Mutations in a minibinder against an RNA 2',3'-cyclic phosphodiesterase

The target was the RNA 2',3'-cyclic phosphodiesterase of an unclassified member of the Methanosarcinaceae.

Target sequence: MMRLFVAIDFPPAIRKQLAEIAGVVKKNSTQGSFTLEENIHLTLAFIGETERFDTARRVIEQIPVPLFDLTLEGLGVFKHHDGGILWVGVRKDAPLIDLQSRVYSVLADAGFNIDPRSYMPHLTLARRTIFQKDFDLEAFSKSLPPITIPVARISLMKSERIDGKLTYTEMASNRPA

Starting binder sequence: MIDWRKLYPRISAALQEFMDELKEAFAAAGIPLTEDIRNYAESIYLRIIWAELEAEAEEEEEQ

Predicted starting complex, target first:
């Protein structure tokens, strides 16, 4: 039984840039569980726990992924009593939405139970975040330029804890030639 | 037309309600709600409720 999801991986320089943005928020927070730099990804689909790894691998390896630009812009938070979810906005450009729809379709056709209406692209940087009272997230967000990332590949990822540490491992990719 | 700032509090409220119900269900079953399970359920539900509330708001618009 493996816990699987499909994601867009980022170049190391982009993960570092996002981790630095998260670091500013972290220094201005009294609480928060911040995503590890190496774990920063954009999820396209949650597969969940399954024994059908070979099926998922075959399907993902065959998906065509035309080159497109992914744009990240803005910061937001969804607040509730236990603290907030800090996220980076993802521009809903047609190539991204088409890619996610294709990922959904191939997984659904292979018999995975994926909700067809459940995609809103966003990137979580932290959970259960409580900001210092003098921190203005909106002002900080407006100070950040958009980040543009060329995308040509997606990854089938395994989620597990290794020695107590949440680890994402790439198990397959549509692999750019 | 649509005030997206009004949408975000609804998403937050829905997420809070779901996570509270999940916590109660795990407690009633005597099953620990681990951080991994909490984060996983939170991620899935956020994507669902955000997409559904945005689509609902757009359908109510006459544009």
């Amino acid at each position: 039984m493996m816990r699987l999801f499909v994601a867009i991986d980022f170049p190391p320089a982009i993960r570092k840039q996002l981790a630095e943005i998260a670091g500013v928020v972290k220094k201005n927070s009294t609480q928060g569980s911040f995503t590890l730099e190496e774990n920063i990804h954009l999820t396209l689909a949650f597969i969940g726990e399954t024994e059908r790894f070979d099926t998922a691998r075959r399907v993902i390896e065959q998906i065509p992924v035309p080159l497109f630009d992914l744009t990240l812009e803005g910061l937001g938070v969804f607040k509730h009593h236990d603290g907030g979810i800090l996220w980076v906005g993802v521009r809903k450009d047609a190539p991204l939405i088409d890619l996610q729809s294709r990922v959904y379709s191939v997984l659904a056709d292979a018999g995975f139970n994926i909700d067809p209406r459940s995609y809103m692209p966003h990137l979580t940087l932290a959970r259960r975040t409580i900001f210092q009272k003098d921190f203005d997230l909106e002002a900080f967000s407006k100070s950040l330029p958009p980040i543009t990332i060329p995308v040509a590949r997606i990854s089938l990822m395994k989620s597990e804890r290794i020695d107590g540490k949440l680890t994402y491992t790439e198990m397959a990719s549509n692999r750019p030639a | 037309m649509i005030d997206w700032r009004k949408l975000y509090p609804r998403i937050s409220a829905a997420l809070q309600e779901f996570m509270d119900e999940l916590k109660e269900a795990f407690a009633a079953a005597g099953i620990p709600l681990t951080e991994d399970i909490r984060n996983y359920a939170e991620s899935i539900y956020l994507r669902i409720i955000w997409a559904e509330l945005e689509a609902e708001a757009e359908e109510e618009e006459e544009q």

All structures and outcomes described here were computed, and none was measured.

The first trial introduced Ile37Asn+Arg38Gln into the binder's second helix. Ile37 had no steady target contact, while Arg38 formed a salt bridge with target Asp82 but lay against the like-charged target Arg128. Per the model, binding improved over the starting design, and the variant became the template for further mutation. Asn37 hydrogen-bonded to target Arg3, and Gln38 made no lasting contact. The new bond, relief of repulsion, or both may have helped.

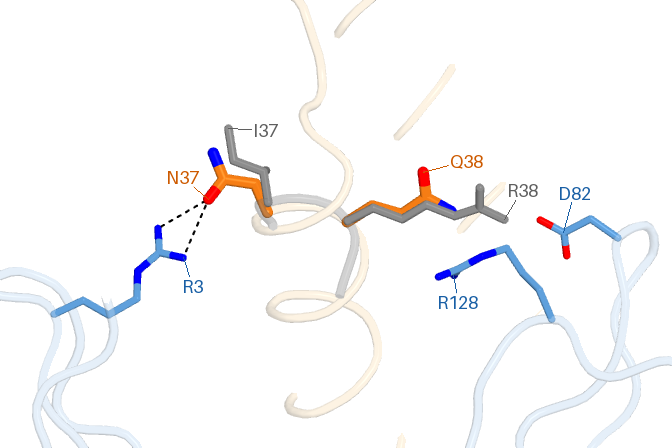
Arg38Gln and Ile37Asn near target Arg3, Asp82 and Arg128, with old side chains gray, new ones orange and target residues blue. Dashes in these pictures mark polar contacts in a single prediction; the text goes by what most predictions agree on, which may be fewer bonds.

In trial 2, Asn39His+Ser43Asp replaced an asparagine touching target Arg127 and Arg128, and a serine that lay against target Phe46 and hydrogen-bonded to Arg127. In silico, affinity fell far below the template's. No reliable complex emerged, so the cause was uncertain, though a carboxylate may have been poorly accommodated beside the phenyl ring.

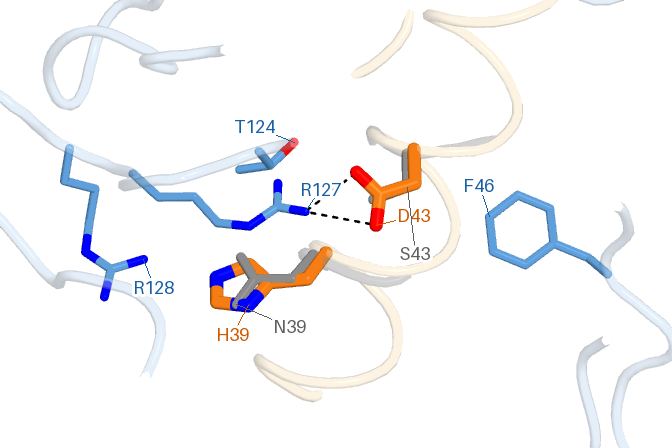
Ser43Asp and Asn39His near target Phe46, Arg127 and Arg128.

Trial 3, Arg5Phe+Ser43Asp, paired the same serine replacement with a change at first-helix Arg5, which had no steady target contact. Modeling suggested a large loss of affinity, again without a dependable binding position. The shared Ser43Asp was the likeliest cause of both losses, although it was never tested alone.

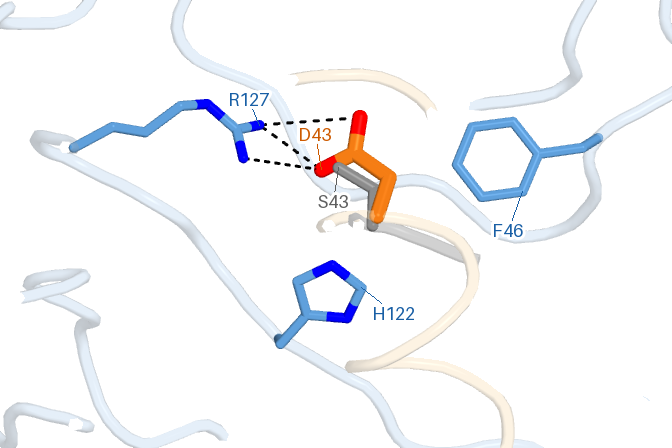
Ser43Asp near target Phe46, His122 and Arg127.

Trial 4 made Ile11Val+Arg47Glu, where Ile11 had rested on target Phe78 and Arg47 on target Thr43 and Phe46. One would expect this variant to bind more tightly than the template, which it replaced. Val11 kept the Phe78 contact, Glu47 lay against target Tyr119, and binder Arg5 gained a salt bridge to target Glu138. Reversing the charge may have suited this arginine-rich target surface, but neither mutation was isolated.

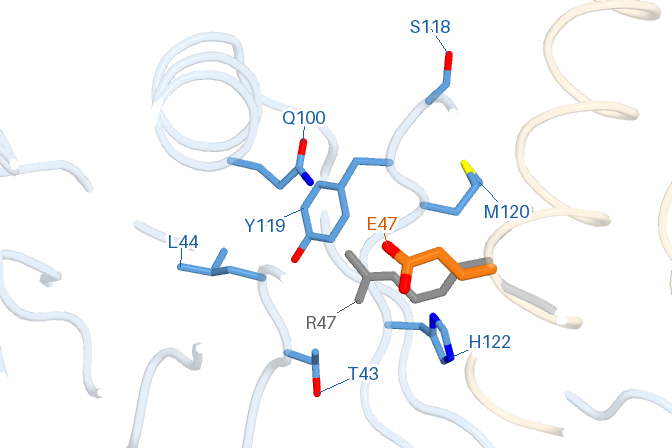
Arg47Glu near target Thr43, Tyr119 and Met120.

Trial 5, Asn37Thr+Asn39Asp, altered the asparagines hydrogen-bonded to target Arg3 and to target Arg127 and Arg128, respectively. In this model, the binder appeared no better or worse at binding, and the template was retained. Thr37 preserved the bond to Arg3, and Asp39 formed salt bridges with Arg127 and Arg128. Either the added charge brought little, or the threonine offset its benefit.

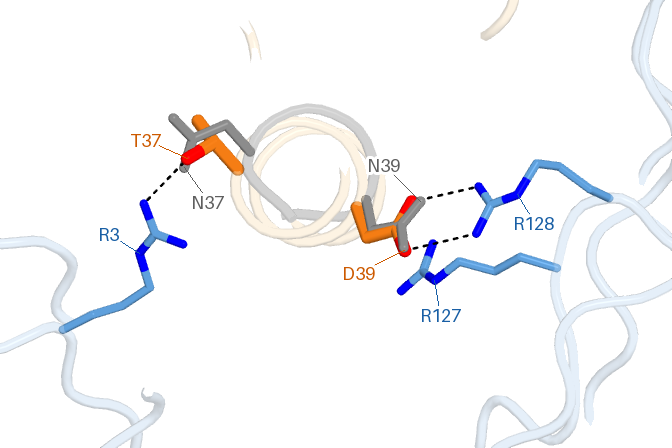
Asn39Asp and Asn37Thr near target Arg3, Arg127 and Arg128.

In trial 6, Gln38Trp+Glu52Ile removed a glutamine that grazed target Asp82 and a glutamate salt-bridged to target Arg117. Per the model, binding dropped sharply relative to the template. The binder could not be placed with confidence; plausibly, hydrophobic side chains were a poor match for these charged neighbors.

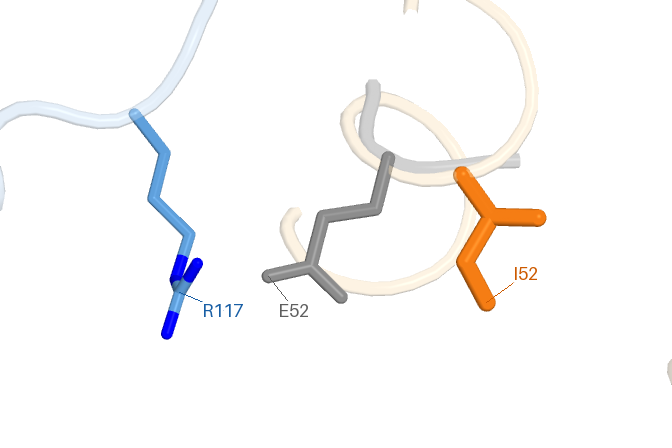
Glu52Ile near target Arg117, overlaid on the template's pose.

Trial 7 introduced Leu15Val+Ala51Ile, where Leu15 had leaned on target His80 and Ala51 on target Ser118. In silico, affinity declined steeply from the template's, and the complex was poorly defined. Valine may have fallen short of His80, or isoleucine may have crowded the Ser118 loop.

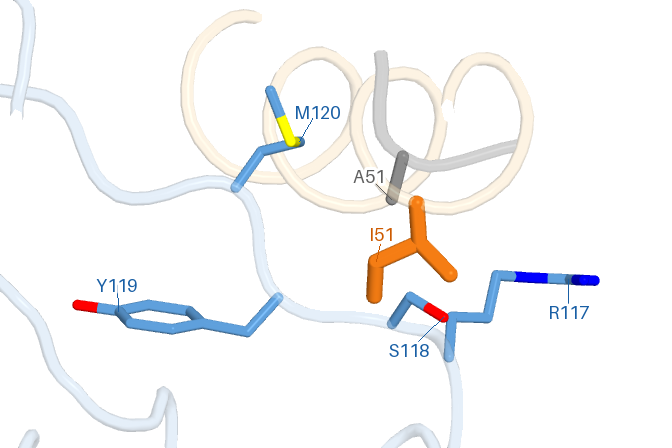
Ala51Ile near target Ser118 and Met120, overlaid on the template's pose.

Trial 8 tested Glu42Leu+Glu54Asp. Glu42 had hydrogen-bonded to target His80, touched Ile85 and formed a salt bridge with Arg127, while Glu54 had paired with target Lys92 and lain against Met120. Modeling suggested that the binder lost much of the template's affinity, and no trustworthy arrangement resulted. Leucine could not supply the polar bonds of Glu42, and aspartate may have been too short to reach Lys92.

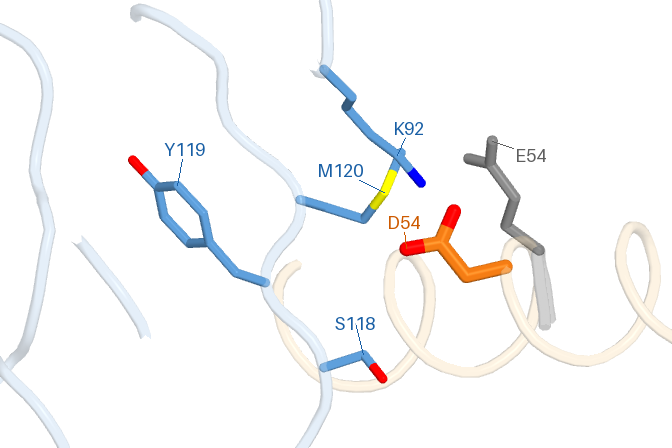
Glu54Asp near target Lys92 and Met120, overlaid on the template's pose.

Trial 9, Glu42Gln+Glu47Ser, neutralized the glutamates contacting target Arg127 and Tyr119, respectively. One would expect far weaker binding than with the template. The binder's position was uncertain, but glutamine has nearly the shape of glutamate, so any harm at position 42 probably came from the missing charge. Ser47 may also have contributed.

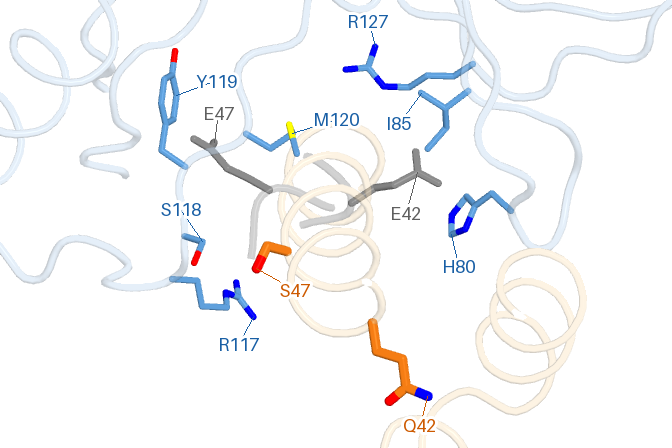
Glu47Ser and Glu42Gln near target His80, Tyr119 and Arg127.

In trial 10, Asn37Ile+Glu47Tyr restored the original isoleucine in place of the asparagine bonded to target Arg3, and exchanged the glutamate lying on target Tyr119. In this model, the variant appeared much worse at binding than the template and found no convincing position. Because the starting design had engaged the target with Ile37, suspicion fell more on the bulky, uncharged Tyr47.

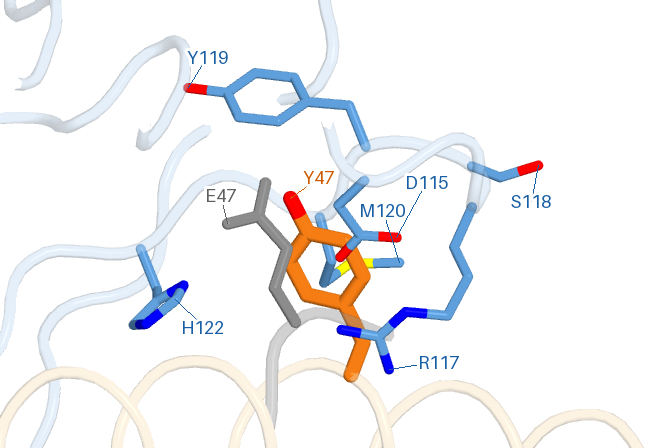
Glu47Tyr near target Ser118, Tyr119 and Met120.

Trial 11, Asn37Arg+Glu47Asp, changed the same partners of target Arg3 and Tyr119. Per the model, binding weakened relative to the template. Arg37 made no steady contact, Asp47 only brushed the target, and binder Tyr40 and Glu42 lost their hydrogen bonds to target Gly48 and His80, respectively. Repulsion from Arg3 and the shorter reach of aspartate were both plausible causes.

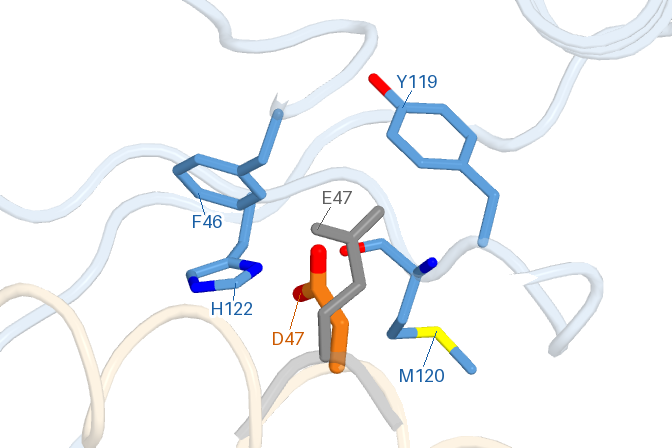
Glu47Asp near target Phe46, Tyr119, Met120 and His122.

Trial 12 made Tyr8Ala+Ser12Asn in the first helix. Tyr8 had rested on target Phe78 and Trp87, and Ser12 had hydrogen-bonded to the backbone of target Lys79. In silico, affinity improved, and the variant became the template. Ala8 still touched Phe78, while Asn12 kept the backbone bond and also lay against Phe78 and Lys79. Binder Trp4 newly reached target Gly76 and Phe78, and binder Met1 reached target Lys92. Removing the tyrosine ring may have let the helix settle closer, although Asn12 could equally have helped.

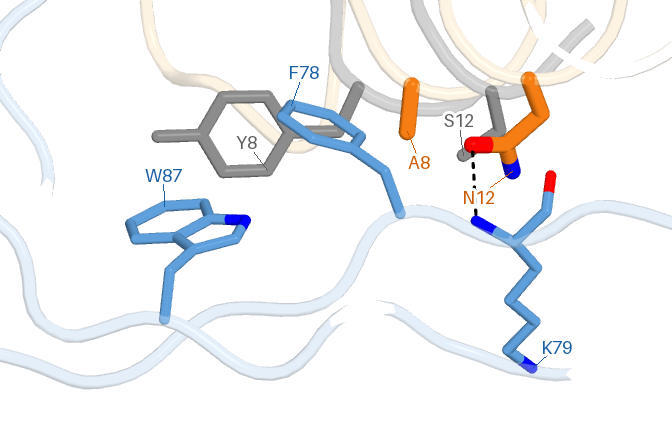
Ser12Asn and Tyr8Ala near target Phe78, Lys79 and Trp87.

In trial 13, Arg5Ile+Asp20Glu altered residues that by then only skimmed target Glu138 and His81, respectively. Modeling suggested that the binder lost affinity relative to the template. Both replacements remained marginal, and binder Met1 left target Lys92. These small changes did not clearly explain the decline, though attraction between Arg5 and Glu138 may have mattered.

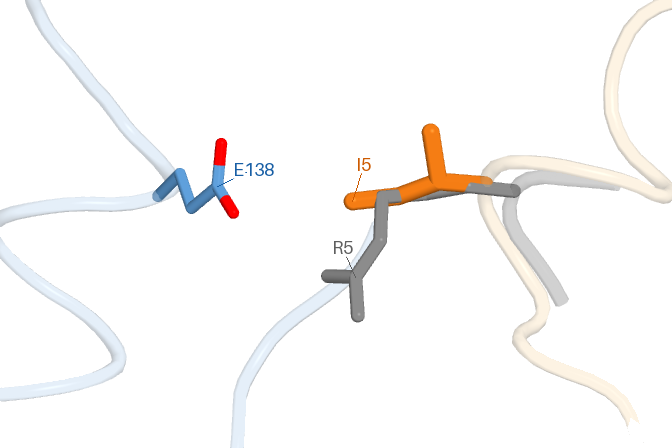
Arg5Ile near target Glu138.

Trial 14, Trp4Pro+Arg5Phe, replaced the tryptophan covering target Gly76, Val77, Phe78 and Trp87, and the arginine near target Glu138. One would expect this variant to bind much more weakly than the template. Pro4 touched only Trp87, Phe5 lay against Glu138, and Met1 again left target Lys92. Loss of the broad indole surface was a likely cause, perhaps compounded by the missing positive charge.

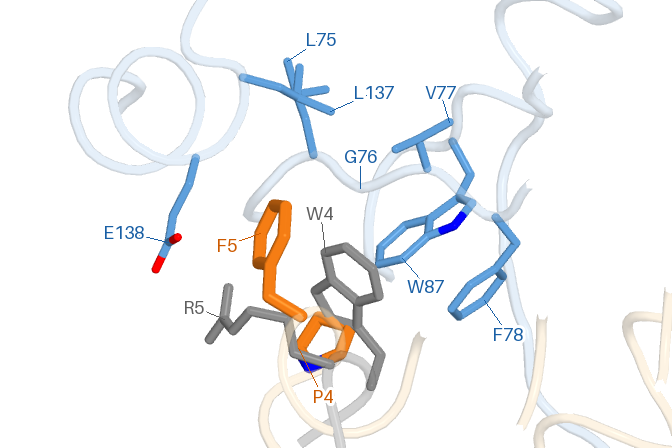
Trp4Pro and Arg5Phe near target Gly76, Phe78, Trp87 and Glu138.

Trial 15, Asp36Asn+Glu42Gln, converted the acids salt-bridged to target Arg161 and Arg127, respectively, into amides. In this model, the binder appeared far worse at binding than the template and had no well-defined placement. Since side-chain shapes hardly changed, charge probably mattered at one or both positions.

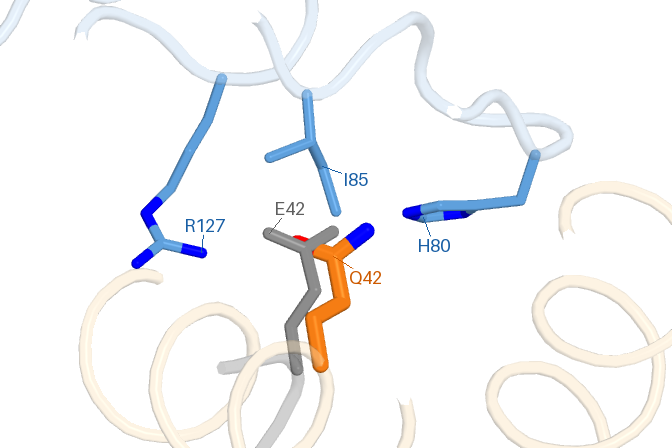
Glu42Gln near target His80, Ile85 and Arg127, overlaid on the template's pose.

Trial 16 introduced Val11Tyr+Tyr40Val. Val11 had touched target Phe78, while Tyr40 had lain against target Arg3 and hydrogen-bonded to the Gly48 backbone. Per the model, binding fell far below the template's, with no credible complex. Tyrosine may have been too large at position 11, or valine too small to replace the ring at position 40.

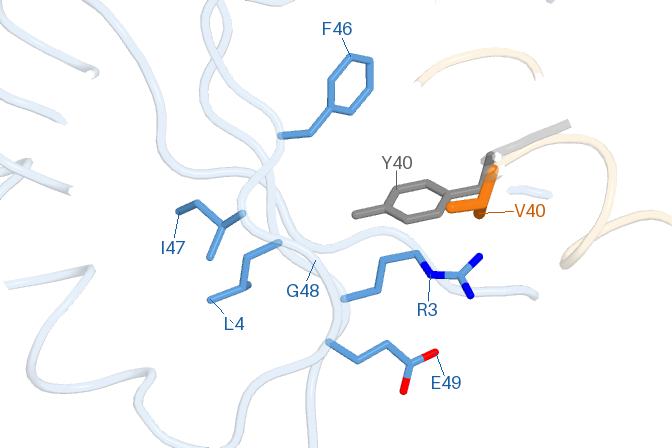
Tyr40Val near target Arg3, Phe46 and Gly48, overlaid on the template's pose.

In trial 17, Asn39Asp+Tyr40Trp changed the asparagine bonded to target Arg127 and Arg128, and the tyrosine beside target Arg3 and Gly48. In silico, affinity rose above the template's, and both mutations were carried forward. Asp39 formed salt bridges with Arg127 and Arg128, while Trp40 gave up the Gly48 hydrogen bond but spread across target Arg3, Phe5, Phe46 and Gly48. Asn39Asp had brought no net gain in trial 5, which hinted at a role for the larger ring, although the accompanying residues differed.

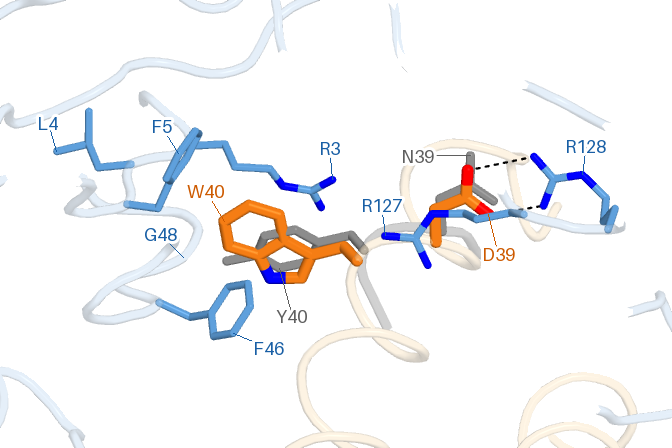
Tyr40Trp and Asn39Asp near target Arg3, Phe5, Phe46, Arg127 and Arg128.

Trial 18 tested Ile44Pro+Ala51Lys, where Ile44 had rested on target Phe46 and Ala51 on target Ser118 and Met120. Modeling suggested a severe loss of affinity relative to the template, and the binder could not be reliably positioned. Proline probably disrupted the second helix, and lysine may not have fitted against the target loop.

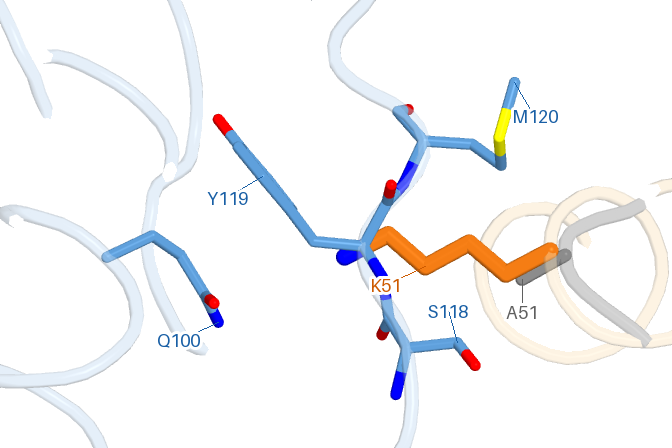
Ala51Lys near target Ser118, Tyr119 and Met120, overlaid on the template's pose.

The best design was that of trial 17, carrying Tyr8Ala+Ile11Val+Ser12Asn+Ile37Asn+Arg38Gln+Asn39Asp+Tyr40Trp+Arg47Glu. It had a confidently modeled interface and was predicted to bind far better than the starting design.

Final binder sequence: MIDWRKLAPRVNAALQEFMDELKEAFAAAGIPLTEDNQDWAESIYLEIIWAELEAEAEEEEEQ

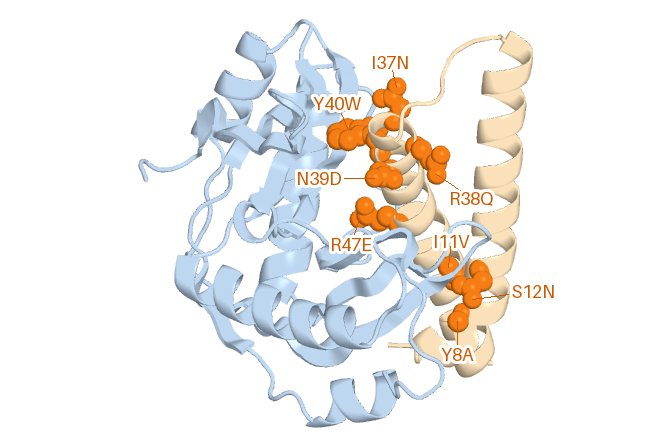
The final complex, with the target pale blue, the binder pale orange and side chains differing from the start as orange spheres.

Although mutations were always tested in pairs, the predictions favored a consistent chemistry. On the binder's second helix, acids faced the target's basic residues: Glu35, Asp39 and Glu42 at Arg127 and Arg128, Asp36 at Arg161, and Glu54 at Lys92. Every variant lacking Glu42 fared much worse. The preferred designs also had neutral polar residues at positions 37 and 38, and glutamate at 47 beside target Tyr119.

The favored nonpolar contacts came from large rings, with binder Trp40 over target Phe5 and Phe46, and Trp4 and the unvaried Trp50 over target Phe78 and Trp87. Smaller residues completed the fit: binder Ala8, Val11 and Asn12 at target Phe78, Leu15 at His80, Ser43 and Ile44 at Phe46, and Ala51 at the Ser118 loop. The predictions argued against neutralizing the salt-bridging acids, removing Arg5 or the rings at positions 4 and 40, placing aspartate at 43, enlarging 11 or 51, and putting proline within either helix.